Q: A tryptophan on a helix marks the site this nanobody is modelled to cover, on an antibiotic biosynthesis monooxygenase from a Steroidobacteraceae bacterium.

The target is: MYRIVWEYDVRPEQITQFEQVYSSEGLWAQFFRNSADYIGTELFRATGETRRYITLDRWRSRAAYEAFRKTFAADYAHLDEWCERLVEHERTLGVTDDGKD

The starting binder is: EVQLVESGGGTVQPGGSLRLSCEVSGTIFSERPFGWDRQAPGKQRELVATIFLVAGTIYADSVKGRFAISRDKDKNTVYLEMNNLKPEDTAVYYCDVFEYDDDTGDSRHSWGQGTQVTVSS

Folding the sequences together gives this model.
Amino acid sequence: MYRIVWEYDVRPEQITQFEQVYSSEGLWAQFFRNSADYIGTELFRATGETRRYITLDRWRSRAAYEAFRKTFAADYAHLDEWCERLVEHERTLGVTDDGKD
Amino acid sequence: EVQLVESGGGTVQPGGSLRLSCEVSGTIFSERPFGWDRQAPGKQRELVATIFLVAGTIYADSVKGRFAISRDKDKNTVYLEMNNLKPEDTAVYYCDVFEYDDDTGDSRHSWGQGTQVTVSS
Repeated sequence: MYRIVWEYDVRPEQITQFEQVYSSEGLWAQFFRNSADYIGTELFRATGETRRYITLDRWRSRAAYEAFRKTFAADYAHLDEWCERLVEHERTLGVTDDGKD
Repeated sequence: EVQLVESGGGTVQPGGSLRLSCEVSGTIFSERPFGWDRQAPGKQRELVATIFLVAGTIYADSVKGRFAISRDKDKNTVYLEMNNLKPEDTAVYYCDVFEYDDDTGDSRHSWGQGTQVTVSS
């Protein structure tokens, strides 16, 4: 299983839209479901924080994620660009790969 | 070279409807996301709607439920159906194409000349 962990500082006015887009039933999750190797996304709000969020994306393998990025590169790039309006900062906290699945 | 030709603008009363069209040439229509932006006098250009290849559609909150973006591959045409129009929808509307080069990672937006929509009482 391949896991990607992201951290976001969300613009105050955009919190509702951010949650809609990044939730487990949001636009990113719906987009990723075009791959049978996508497992799911979880959205977490940091304790005591109103604007800091973490997502955990789960894929069956790193190769599956990379293949998705290549196959849907135009939509990925365009949606990623649009999402910049929702956040002040974003960064990858890390990836984990347990080599199973 | 990409060309985008918008049409279908005009003057309508509040509550009215219009359908904008954008004829596209000079690019592979089926491989591109498209959108509509608008710019009112003295204001910044704002995104109205986007239609992706497989990721669905996005709308600005101010138009959600009233506007619908669609496309017709057979006519190389993108549409914006606008219903229940309000004076604040008055703007020049621009068709937008997003081109992404997978080999270089470069992206580019191109816009047409725009079509005027006026909602006046």

Numbering each chain sequentially, how do the two meet?

A: Every verdict on binding comes from a prediction about the interface, and the structures too are computed rather than measured. The tryptophan is the target's W82, which meets the binder's L47 and I58. CDR2 residues 52 to 55 gather around the target's D75, while the target's H78 touches all three binder loops, through P33, T50, F52 and F98. This design is the incumbent until another beats it.

Q: Tell me if V to L at position 54, with F to T at position 98, compromises binding.

A: Yes, predicted binding is severely compromised. In the incumbent, V54 in CDR2 rests against the target's F31, N34 and F72, and F98 in CDR3 against its A77 and H78. The edited binder has no reliable placement, so there are no new contacts to read, and neither edit can be blamed alone.

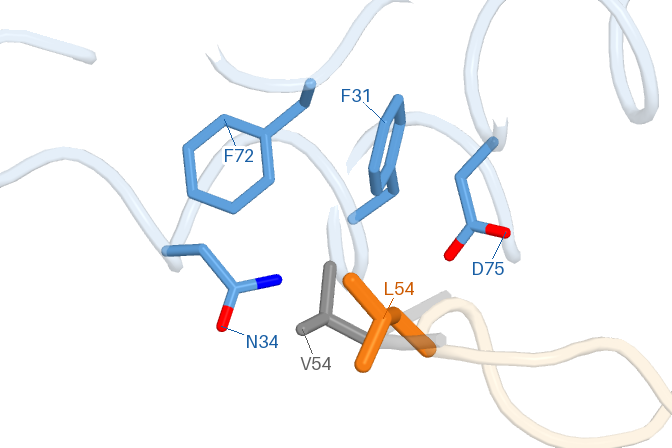
V to L at position 54, with the old side chain gray, the new one orange, and the target's F31, N34, F72 and D75 blue. Here and below, any dashes link polar atoms that lie close in one sampled model; a bond that most other predictions lack is treated as absent in the text.

Q: Is binding lost with F to R at position 52 and F to L at position 98?

A: Yes, modelled binding declines steeply. F52 in CDR2 lies against the target's D75, H78 and L79, whereas arginine meets F31 and D75 in a shifted pose. L98 still reaches the target's A77 and H78 and adds E81, but the binder's L53 and V54 lose packing. Disturbing CDR2 may be the cost, though the edits are not separated here.

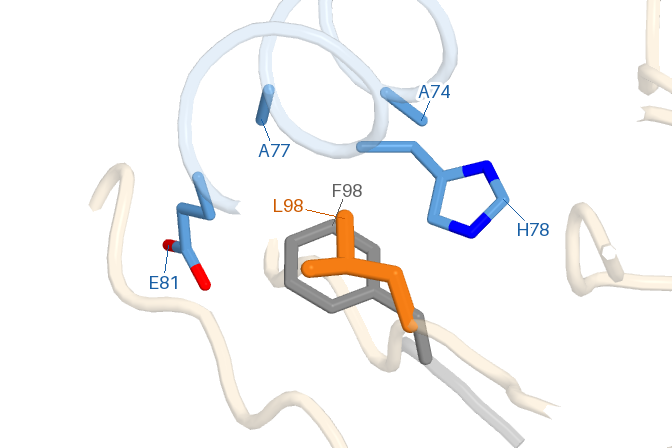
F to L at position 98, beside the target's A77, H78 and E81.

Q: Do L to Y at position 53 and I to Y at position 58 bring a gain in affinity?

A: No, they greatly reduce predicted affinity. In CDR2, Y53 keeps a backbone hydrogen bond to the target's D75 but leans on F72 instead. Y58 retains the target's L27 and W82 and adds a hydrogen bond to Q17. Two large rings may fit poorly, but the contacts hardly explain such a drop.

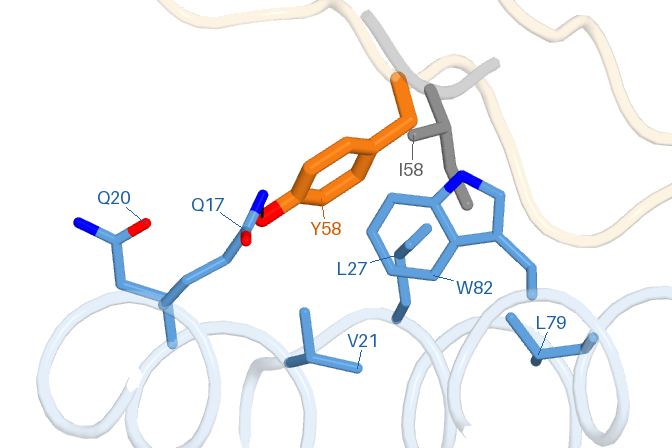
I to Y at position 58, near the target's Q17, L27, L79 and W82.

Q: Would D to E at position 102 make binding worse or better?

A: Neither, by prediction. Either acid at this CDR3 position only grazes the target's K70 and A73, so the extra methylene probably has little to act on. The starting design remains the incumbent.

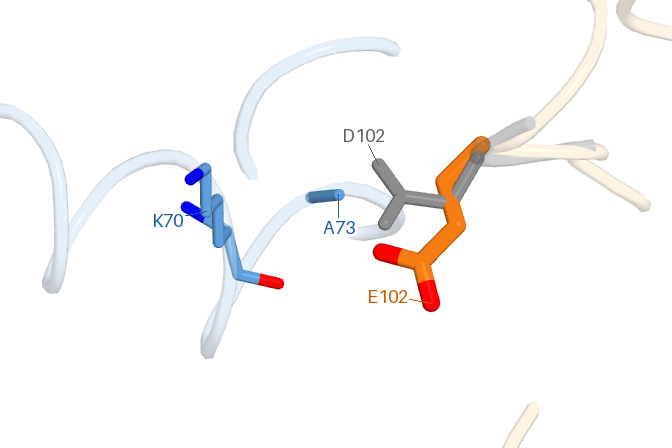
D to E at position 102, near the target's K70 and A73.

Q: Tell me if V to G at position 54 compromises binding.

A: Yes, computed binding is weaker. Glycine makes backbone hydrogen bonds to the target's N34 and D75, but valine's packing against F31, N34 and F72 disappears. Backbone bonds apparently do not replace a side chain on this partly aromatic surface.

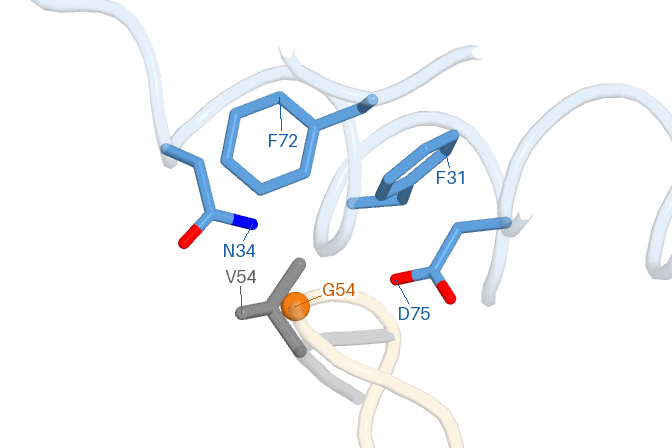
V to G at position 54, among the target's F31, N34, F72 and D75.

Q: Is binding lost with L to V at position 53?

A: No, the prediction is a gain, and this design becomes the incumbent. Like leucine, valine touches the target's D75 and bonds to it through the backbone, so the contacts offer no explanation. A shorter, beta-branched side chain might steady the loop.

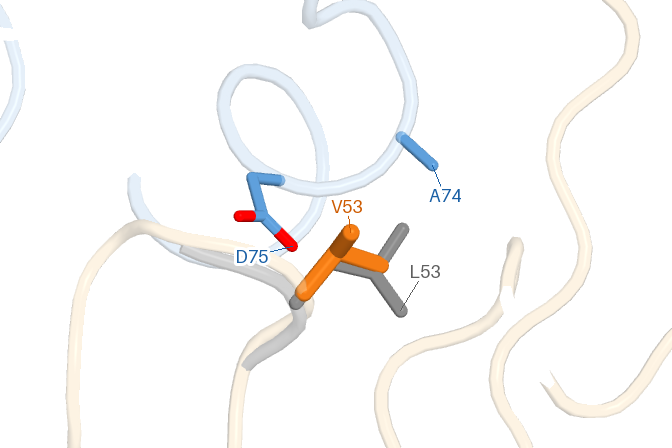
L to V at position 53, beside the target's A74 and D75.

Q: Is V to R at position 54, with F to G at position 98, a gain-of-affinity pair?

A: Yes, predicted affinity improves, and both edits join V53 in the incumbent. R54 keeps the target's F72 and the backbone bond to D75, leaves F31 and N34, and reaches T71, hydrogen bonding to its backbone. G98 trades ring packing on the target's A77 and H78 for a backbone hydrogen bond to H78.

The binder also shifts, bringing its framework D37 onto the target's W82 and its Q44 onto the target's E13. Removing the ring may permit that move, but the credit belongs to the pair.

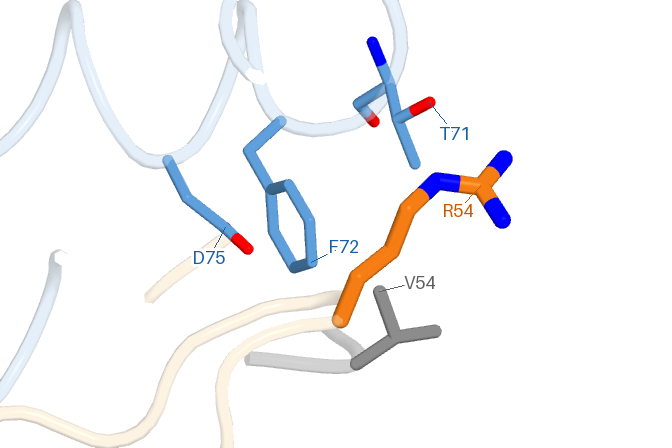
V to R at position 54, with the old binder laid onto the new pose, beside the target's T71, F72 and D75.

Q: Hypothetically, would F to R at position 52 alone make this binder worse or better?

A: Far worse, in the prediction. In the incumbent, F52 sits against the target's F31 and D75, and arginine keeps only D75. The binder's L47 also loses the target's Q17 and L27. A positive charge beside an aspartate sounds attractive, but it seems a poor exchange for nonpolar packing.

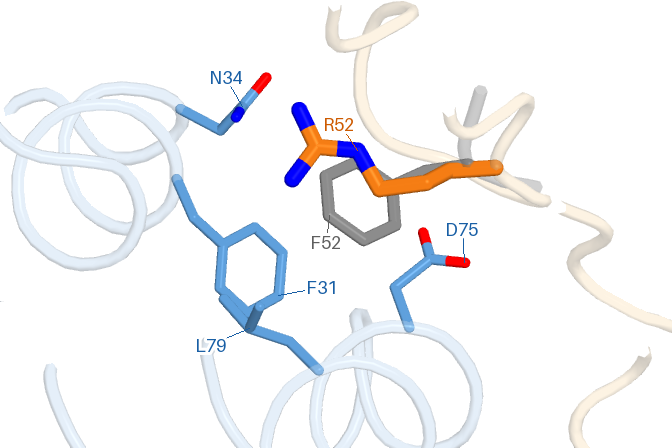
F to R at position 52, among the target's F31, N34, D75 and L79.

Q: Tell me if Y to R at position 100 compromises binding.

A: No, predicted binding is intact, at about the same level. Y100 in CDR3 covers the target's A73, A74 and A77, while arginine finds no lasting partner. New hydrogen bonds from the binder's H109 to the target's backbone at H78 and W82 may compensate. The incumbent keeps tyrosine.

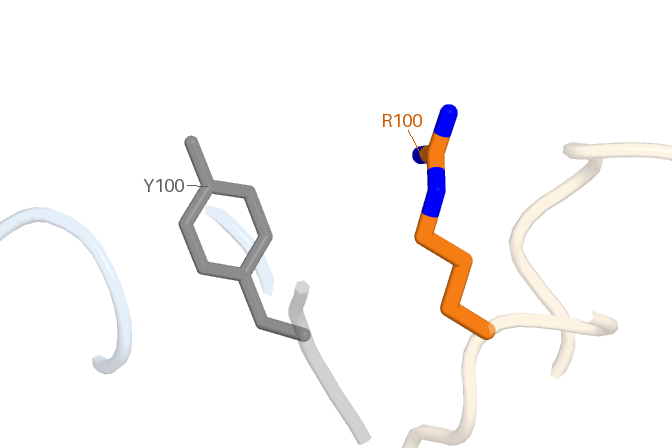
Y to R at position 100, with the old binder laid onto the new pose and no target residue close enough to draw.

Q: Is binding lost with S to R at position 107?

A: No, it is expected to stay about level. Serine in CDR3 hydrogen bonds to the target's E81, whereas arginine lies along E81 and forms salt bridges with D80 and E84. Surface salt bridges often barely repay the cost of shedding water, which may apply here. The edit is not kept.

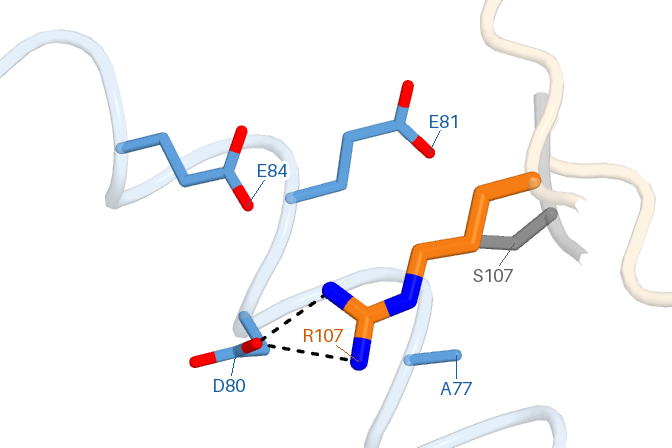
S to R at position 107, near the target's D80, E81 and E84.

Q: Do I to M at position 58 and V to K at position 97 raise affinity?

A: No, they reduce modelled affinity. I58 touches the target's L27, Q30 and L79, and methionine gives up L79. Position 97 in CDR3 only brushes the target's H78 with either side chain, while the binder's L47 loses the target's Q17 and L27. Either edit could be responsible.

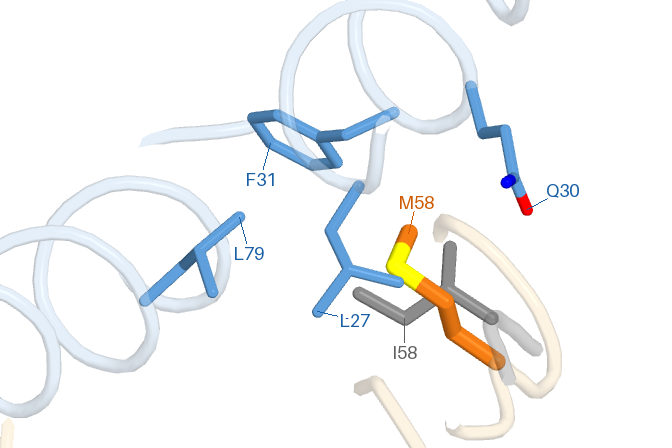
I to M at position 58, among the target's L27, Q30, F31 and L79.

Q: Would R to H at position 108 make binding worse or better?

A: Neither, as computed, so the incumbent stands. R108 in CDR3 scarcely meets the target's E81. Histidine gains a backbone hydrogen bond to it, and the binder's H109 bonds to the target's H78 backbone, but these additions appear to count for little.

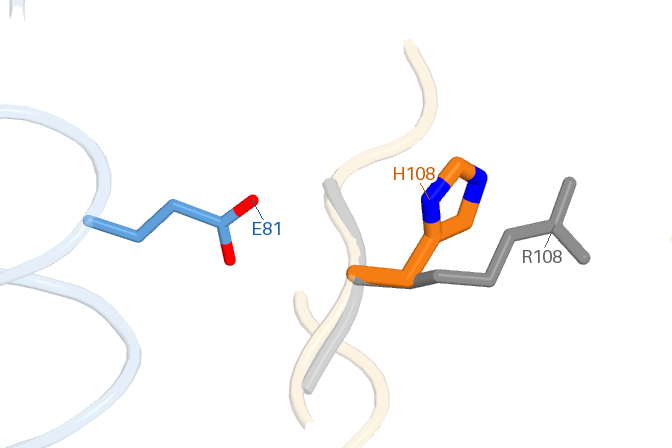
R to H at position 108, beside the target's E81.

Q: Tell me if R to D at position 108 compromises binding.

A: No, predicted binding is essentially unchanged, and the incumbent stays. Aspartate puts a negative charge near the target's E81, which arginine only skims. Tolerance of arginine, histidine and aspartate suggests that this side chain is peripheral.

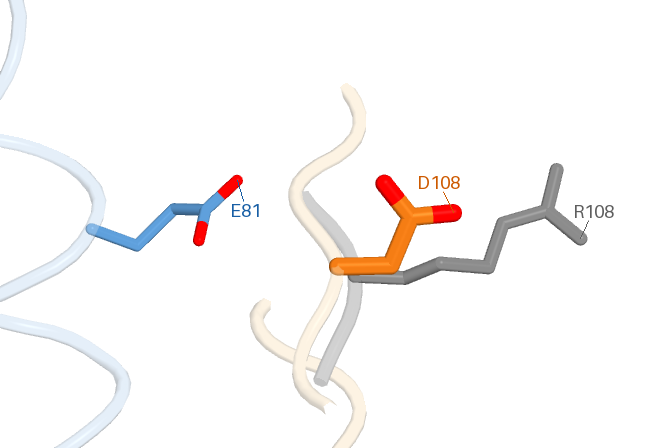
R to D at position 108, beside the target's E81.

Q: Is binding lost with P to N at position 33?

A: No, predicted binding strengthens, and N33 enters the incumbent. Proline in CDR1 rests on the target's H78. Asparagine keeps that contact, lies against D75, and hydrogen bonds to both D75 and the backbone of A74. Its amide can donate bonds that proline cannot, which plausibly outweighs the hydrogen bonds lost by the binder's V53, D96 and G98. The binder's F52 also regains the target's H78, and I58 picks up the target's F31.

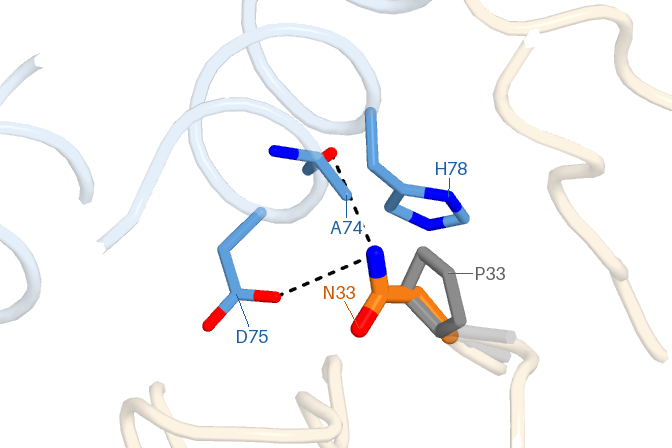
P to N at position 33, beside the target's A74, D75 and H78.

Q: Is F to N at position 52 a gain-of-affinity edit?

A: No, it sharply reduces expected affinity. F52 spans the target's F31, D75 and H78, and with asparagine no dependable bound arrangement emerges. A small polar side chain probably cannot fill the ring's place.

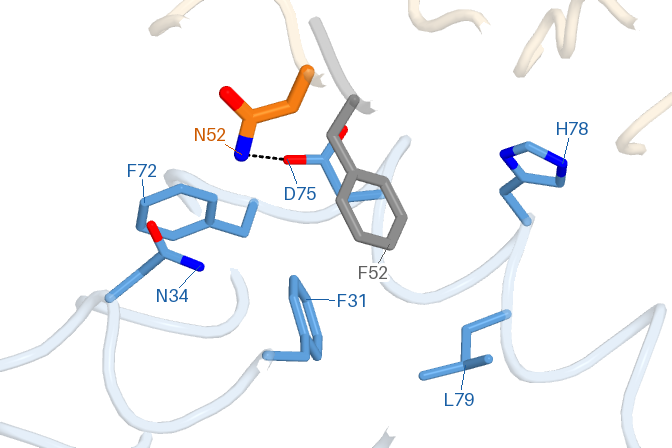
F to N at position 52, among the target's F31, D75, H78 and L79.

Q: Hypothetically, would I to L at position 58, with G to L at position 98, be worse or better?

A: Much worse, according to the prediction. L58 keeps the target's L27, Q30 and F31 but misses L79. L98 presses on the target's A77 and H78, where glycine makes little contact, and the binder's Y59 loses its backbone bond to the target's Q30. Renewed bulk at 98 may not suit this pose, but the altered branching at 58 could matter too.

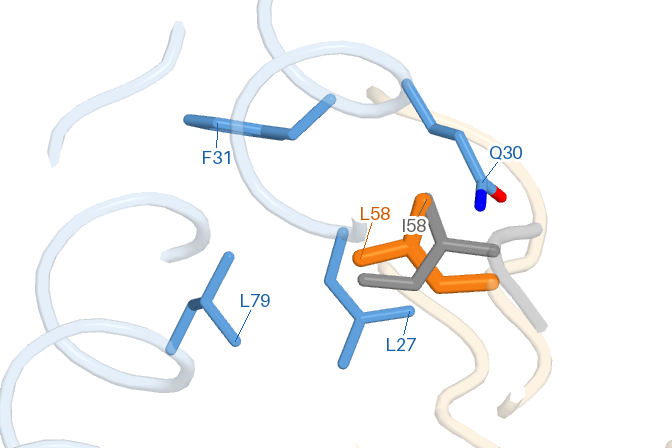
I to L at position 58, among the target's L27, Q30, F31 and L79.

Q: Tell me if I to M at position 58 compromises binding by itself.

A: Yes, modelled binding is compromised. Isoleucine reaches the target's L27, Q30, F31 and L79, while methionine this time holds only L27 and L79. In both designs containing it, methionine covers less of the patch, suggesting that isoleucine's shape matters beyond its being hydrophobic.

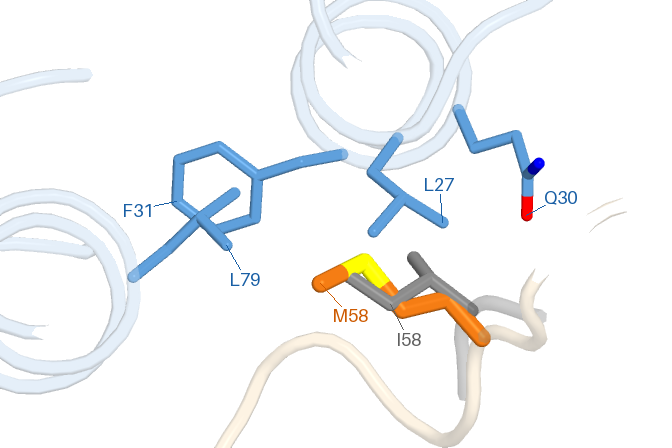
I to M at position 58, beside the target's L27, Q30, F31 and L79.

Q: Is binding lost with F to L at position 52?

A: Yes, predicted binding declines, though less steeply than with arginine or asparagine. Leucine keeps the target's F31, D75 and H78 and adds L79, but the binder's N33, A55 and I58 lose contacts with the target's D75, N34 and L79, respectively. A nonpolar side chain seems to do part of the job, with the flat ring better at supporting its neighbours.

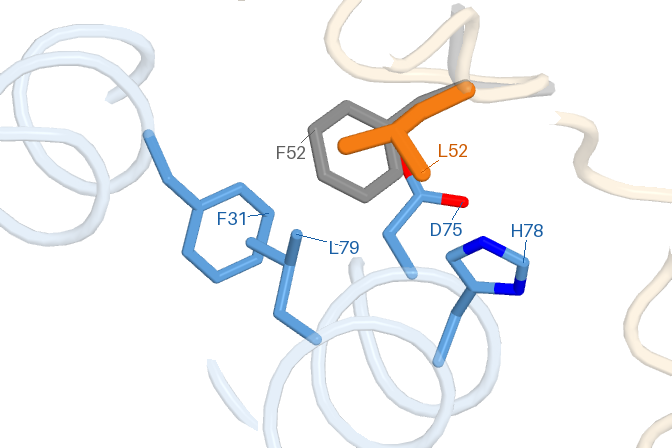
F to L at position 52, among the target's F31, D75, H78 and L79.

Q: Which design comes out best overall?

A: The incumbent carrying P to N at position 33, L to V at position 53, V to R at position 54 and F to G at position 98. It is predicted to bind far better than the start, with a confidently modelled interface.

Its sequence is: EVQLVESGGGTVQPGGSLRLSCEVSGTIFSERNFGWDRQAPGKQRELVATIFVRAGTIYADSVKGRFAISRDKDKNTVYLEMNNLKPEDTAVYYCDVGEYDDDTGDSRHSWGQGTQVTVSS

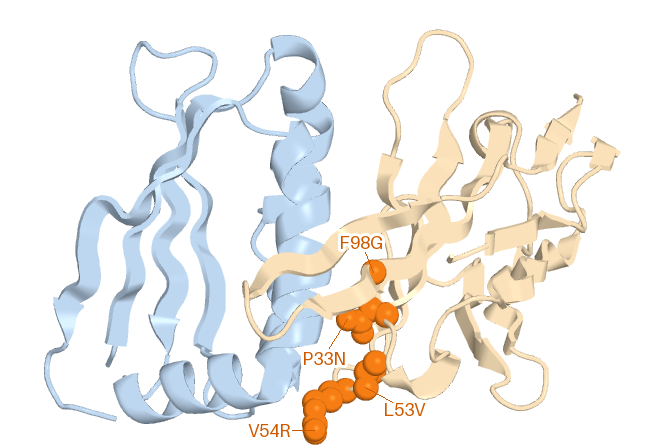
The whole final complex, with the target pale blue, the binder pale orange, and the side chains that differ from the start as orange spheres.

Q: What does this target want from a binder?

A: The predictions favor a nonpolar core in CDR2, with phenylalanine at 52 against the target's F31, D75 and H78, and isoleucine at 58 across its L27, Q30, F31 and L79. Beside that core they favor asparagine at 33, hydrogen bonding to the target's A74 and D75, and a compact valine at 53. Arginine at 54, reaching the target's T71 and F72, is favored together with glycine at 98, in a pose where the framework's D37 and L47 meet the target's W82.

They show little to gain from the edits tried at binder positions 100, 102, 107 and 108, even with new salt bridges. They argue against replacing the ring at 52, especially with a polar or charged side chain, against methionine at 58, and against stripping position 54 down to glycine.